# Tuning a minibinder against a Veg family protein

The binder covered a surface made mostly of β-strands, with their neighbouring loops, on a Veg family protein from Bacillota. It was a helical minibinder of 92 residues.

Target sequence: MRKAKLQLEAVKAALEKMRGEYVVMNINRGRNKFERAEGVLTDLYPSIFTVVSDGKVTSYSYNDILSRNIRFCAKK

Starting binder: SDEEYFEEFLRNFRLFRRNLRSVRENGEVDEKLNAKFNKRSAKIMQAFFSFARKQGVSARAEDLAALLAKIRKDPKLKAEFLKHMREFLASQ

Co-folded model of the target and the binder:
Amino acid sequence: MRKAKLQLEAVKAALEKMRGEYVVMNINRGRNKFERAEGVLTDLYPSIFTVVSDGKVTSYSYNDILSRNIRFCAKK
Amino acid sequence: SDEEYFEEFLRNFRLFRRNLRSVRENGEVDEKLNAKFNKRSAKIMQAFFSFARKQGVSARAEDLAALLAKIRKDPKLKAEFLKHMREFLASQ
């Protein structure tokens, strides 16, 4: 319980440093299928964060970072 | 005209903010609002985010709203934003 909360807070702290920046993510959709998503990291909420691309909002769970289903990539 | 560009931007910004409010209040993105963004409205929003970055403003929802409020109150800043938007929309 305390270790999981510290991992979540570490993820939130890392994402806060990236707030306002253009990010590129590789997202594991299962069955070895990976999708690229990109945009500006805008807001951090208690369990999710938002990425905005072309005015469109997408949300992602911090749990997907903790489980490594979302990985941040080098910028192109 | 500049005022037509500004009104077009405002319409898109309202859709963007409404969607962020949906995430904040309901935990869910409203995909119907996302669907209203075409190639042109996307470029308009890209232009605003580009301008915000040049102004040193983060992409936090409240900071973007504060920047817009400044733009509305300061004719020089509004002119700078509209010039930036026109150039951005004209670029490749």

Nothing here was measured: every structure and every effect on binding came from computational prediction. Each candidate was made from the current lead, the best design up to that point, and compared with it. Mutations always refer to the binder.

## 1. F16L

F16, in the first helix, packed against target V52 and V57. Leucine brought a large predicted gain, and this candidate became the current lead. L16 kept only the V52 contact, so the smaller, nonaromatic side chain may simply have fitted better against these valines.

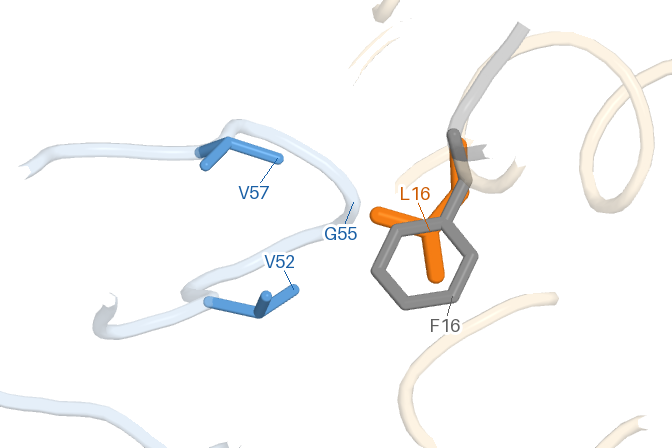
F16L beside target V52, G55 and V57, with the old side chain gray, the new one orange and target residues blue. Dashes in these pictures mark polar contacts in a single prediction; the text follows the consensus of the predictions, so the two can differ.

## 2. N19Y/R24G/F49A

Binder N19 lay against target V57, R24 against target Y45, and F49 against target V52. Computed binding went down sharply, and no reliable pose emerged. Removing two large side chains while enlarging a third could have spoiled the fit, but the blame cannot be divided.

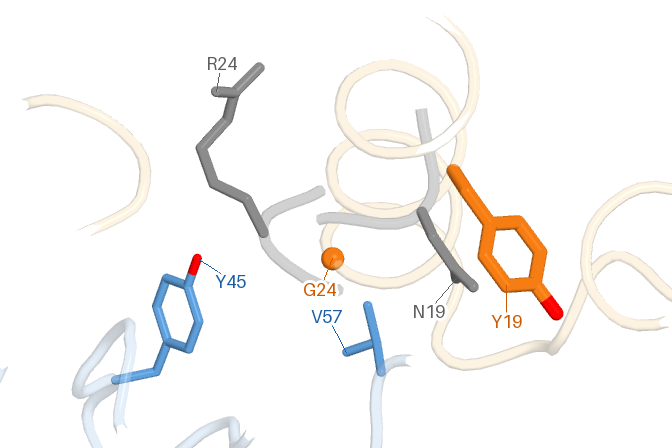
N19Y and R24G near target Y45 and V57, overlaid on the lead's pose.

## 3. R24W

R24, in the first helix, rested on target Y45. Tryptophan was predicted to be harmful. It still packed on the tyrosine, suggesting that arginine's charge or flexibility offered something a rigid ring did not.

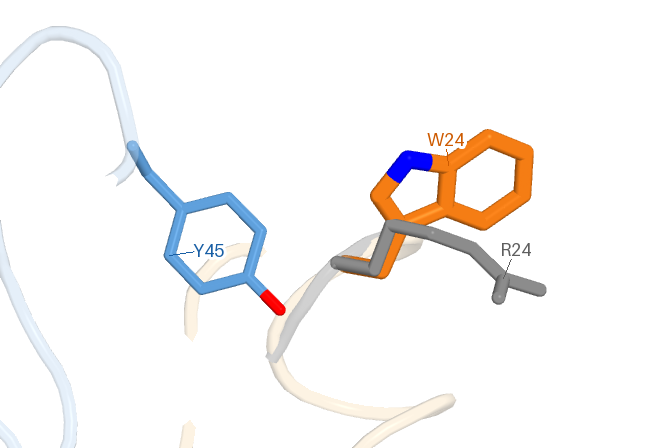
R24W beside target Y45.

## 4. N34K

N34, in the second helix, packed on target K56 and hydrogen-bonded to the backbone of target V57. The result was a large predicted loss, with the binder's placement left uncertain. Lysine probably could not reproduce the short amide's bond, and it would have brought positive charge near K56.

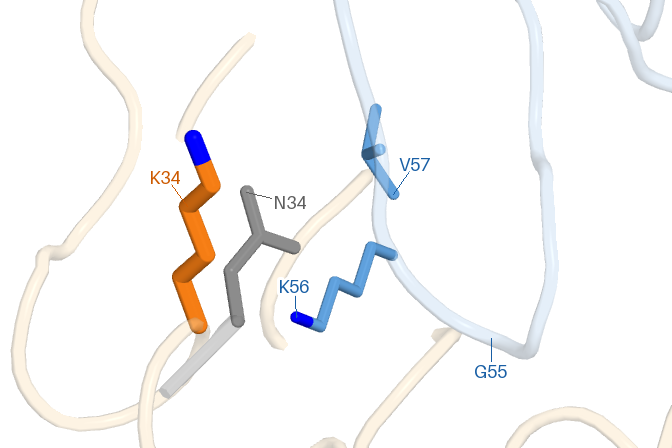
N34K near target G55, K56 and V57, overlaid on the lead's pose.

## 5. L20N

L20, in the first helix, sat against target V57. With asparagine, computed binding fell steeply and the complex could not be modelled with confidence. A polar amide was probably a poor substitute for leucine against a hydrophobic valine.

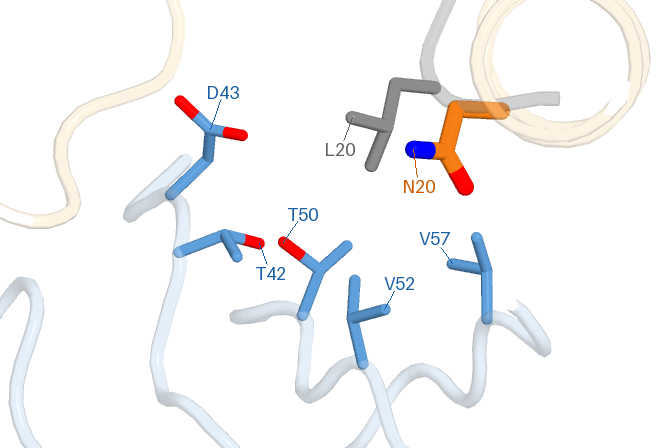
L20N near target T50, V52 and V57, overlaid on the lead's pose.

## 6. A61N

A61, in the fourth helix, only grazed target D43. The mutation was predicted to be harmless but no help, so the lead stayed. Asparagine made equally little contact, as expected at the edge of an interface.

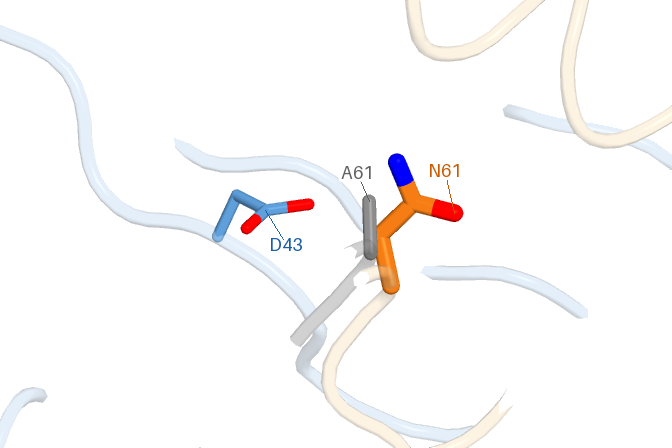
A61N beside target D43.

## 7. V29P/A42G

Binder V29, in a loop, packed on target V57 and T58, while A42, in the third helix, touched target D54. Computed binding went up, and both mutations were carried forward.

P29 kept the V57 contact, and G42 barely reached target D54 and G55. Elsewhere, binder F49 gained target T42, binder A59 eased away from target G20, and binder E62 no longer sat close to the like-charged target D43. A stiffer loop or a small shift in seating may have helped, though neither mutation was tried alone.

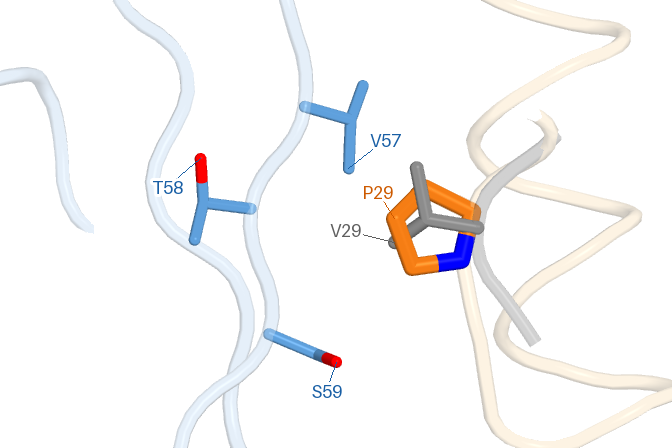
V29P beside target V57, T58 and S59.

## 8. L16W/N34Q/R60W

L16 packed on target V52, and N34 contacted target K56 and the V57 backbone. R60, in a loop, lay against target R19 despite their shared positive charge. A heavy predicted loss followed, with no dependable pose. All three side chains grew, so crowding was plausible, as was disruption of the backbone hydrogen bond.

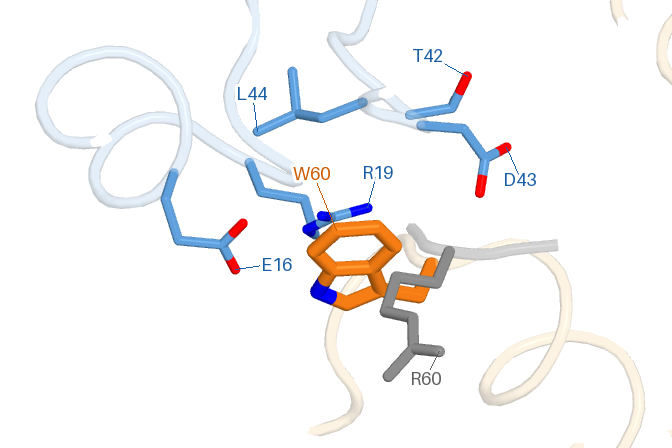
R60W near target R19, T42 and D43, overlaid on the lead's pose.

## 9. F37Y

F37, in a loop, covered target G55 and K56. Adding a hydroxyl was predicted to be very harmful. Y37 kept both contacts, although a salt bridge between binder R53 and target E21 disappeared. The hydroxyl may have shifted the binder, but the local contacts did not explain so large a loss.

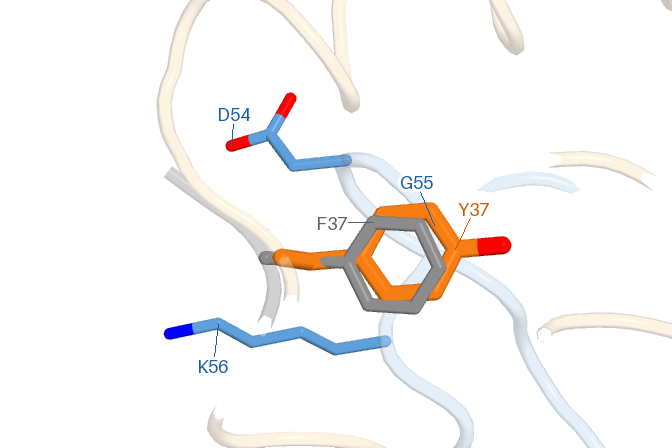
F37Y beside target D54, G55 and K56.

## 10. E28K/R60S

Binder E28, in a loop, brushed target S59, and R60 pressed against target R19. Computed binding hardly moved, and neither mutation was kept. K28 remained peripheral, while S60 lightly touched target R19, T42 and D43. Any relief of charge repulsion may have been offset by lost packing or by E28K.

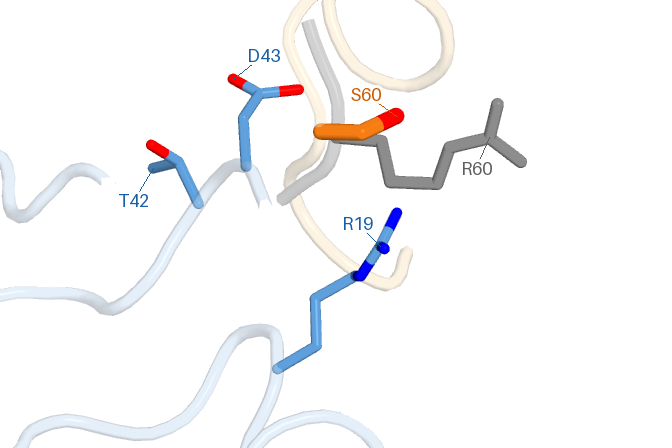
R60S beside target R19, T42 and D43.

## 11. R24L/G42D/R60N

R24 packed on target Y45, G42 skimmed target D54 and G55, and R60 met target R19. Computed binding dropped a long way, leaving no trustworthy pose. Aspartate near target D54 could have been repelled, and losing R24 may have added to the cost, but these effects were not separated.

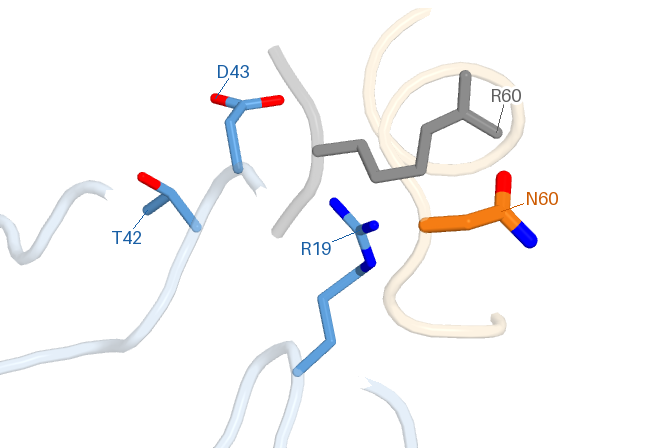
R60N near target R19, T42 and D43, overlaid on the lead's pose.

## 12. L20I/R53Q/A61G

L20 packed on target V57, and the backbone of A61 now hydrogen-bonded to target D43. R53, in the third helix, formed a salt bridge with target E21 and bonded to the target G20 backbone. Together the mutations gave a large predicted loss.

I20 still met V57, but Q53 held no steady contact and G61 barely reached D43. The missing polar bonds were a likely cause, though isoleucine's different shape could also have mattered.

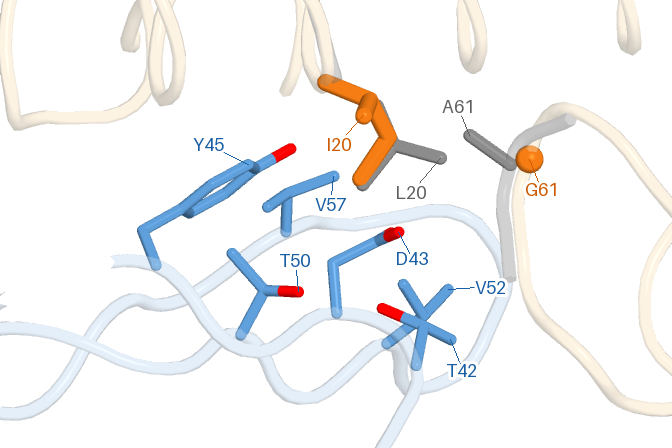
L20I and A61G near target D43, T50, V52 and V57.

## 13. V23M/R53Q

V23, in the first helix, packed on target Y45 and T50, while R53 bonded to target G20 and E21. This pair was predicted to be strongly harmful.

M23 left Y45 and lay against target I48, T50 and S59, and Q53 had no lasting partner. Binder M45 also lost its packing on target G55, and binder Q46 its hydrogen bond to target D54. The longer methionine may have displaced the binder. R53Q had now featured in two large losses, though never alone.

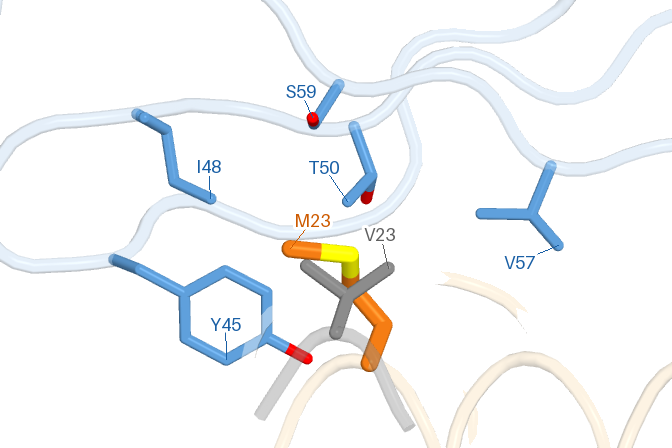
V23M among target Y45, I48, T50, V57 and S59.

## 14. R24M

The starting point was again R24 resting on target Y45. Computed binding went down with methionine, which preserved that packing. Since a flexible side chain fared no better than tryptophan, arginine's charged tip seemed to matter, perhaps through a cation–π interaction with the tyrosine.

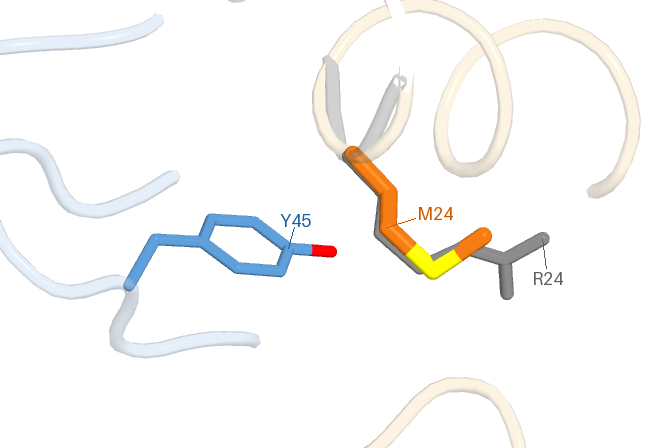
R24M beside target Y45.

## 15. K32R/Q46N/R60S

K32, in the second helix, had no steady target contact. Q46, in the third, hydrogen-bonded to target D54, and R60 lay against target R19. The combination yielded a predicted gain and became the current lead.

N46 bonded to both the side chain and backbone of D54, S60 removed the like-charge pairing with R19, and R32 stayed clear of the target. The extra hydrogen bond was an appealing explanation, since R60S had brought no gain alongside E28K, but Q46N was not isolated.

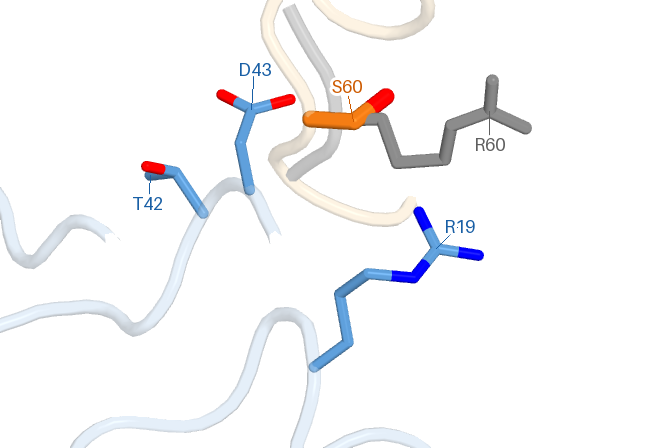
R60S beside target R19, T42 and D43.

## 16. A59V/A61E

Binder A59, in a loop, lightly touched target G20, V40 and T42, and the A61 backbone bonded to target D43. The predicted effect was neutral, so the lead was retained.

V59 packed on G20 and T42, and E61 kept the backbone bond. Binder L20 gained target T50 and binder V23 gained target S59, but the salt bridge from binder R53 to target E21 was lost. These changes may have cancelled out.

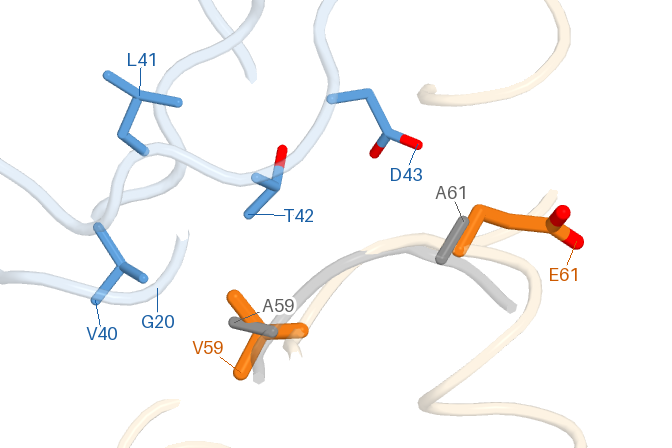
A59V and A61E near target G20, V40, T42 and D43.

## The final design and what the target wants

Candidate 15 was the best overall, carrying F16L/V29P/K32R/A42G/Q46N/R60S. Its interface was modelled with confidence, and its computed binding was far above that of the start.

Final binder: SDEEYFEEFLRNFRLLRRNLRSVRENGEPDERLNAKFNKRSGKIMNAFFSFARKQGVSASAEDLAALLAKIRKDPKLKAEFLKHMREFLASQ

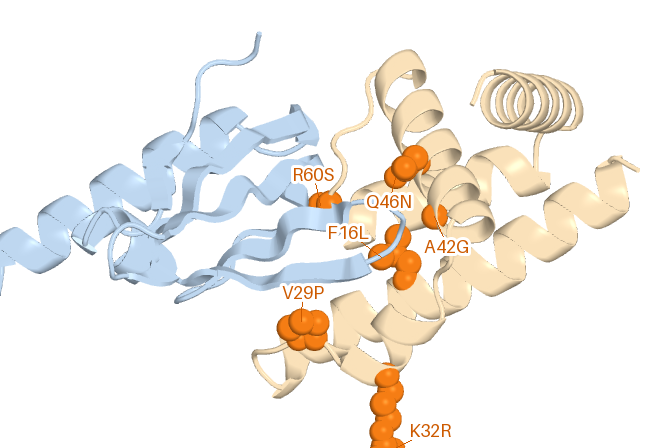
The final complex, with the target pale blue, the binder pale orange and side chains that differ from the start as orange spheres.

The predictions favored closely fitted hydrophobic side chains over the target's strands. Binder L16 and F49 covered target V52, L20 and P29 met target V57, and V23 lay on target Y45 and T50. Binder F37 and M45 covered the target loop at G55. Single mutations supported leucine over phenylalanine at 16, leucine over asparagine at 20, and phenylalanine over tyrosine at 37.

Around this core, the favored design used short amides and well-placed charges. Binder N34 bonded to the target V57 backbone and N46 to target D54, while R24 rested on target Y45. Binder R53 paired with target E21, D63 paired with target R19, and the backbone at binder position 61 bonded to target D43.

The predictions argued against added polarity at binder positions 20 and 37, lysine at 34, and hydrophobic replacements for R24. Less directly, they discouraged removing R53, enlarging the core side chains, or placing an acid near target D54. Binder positions 28, 32 and 59 to 61 looked more tolerant.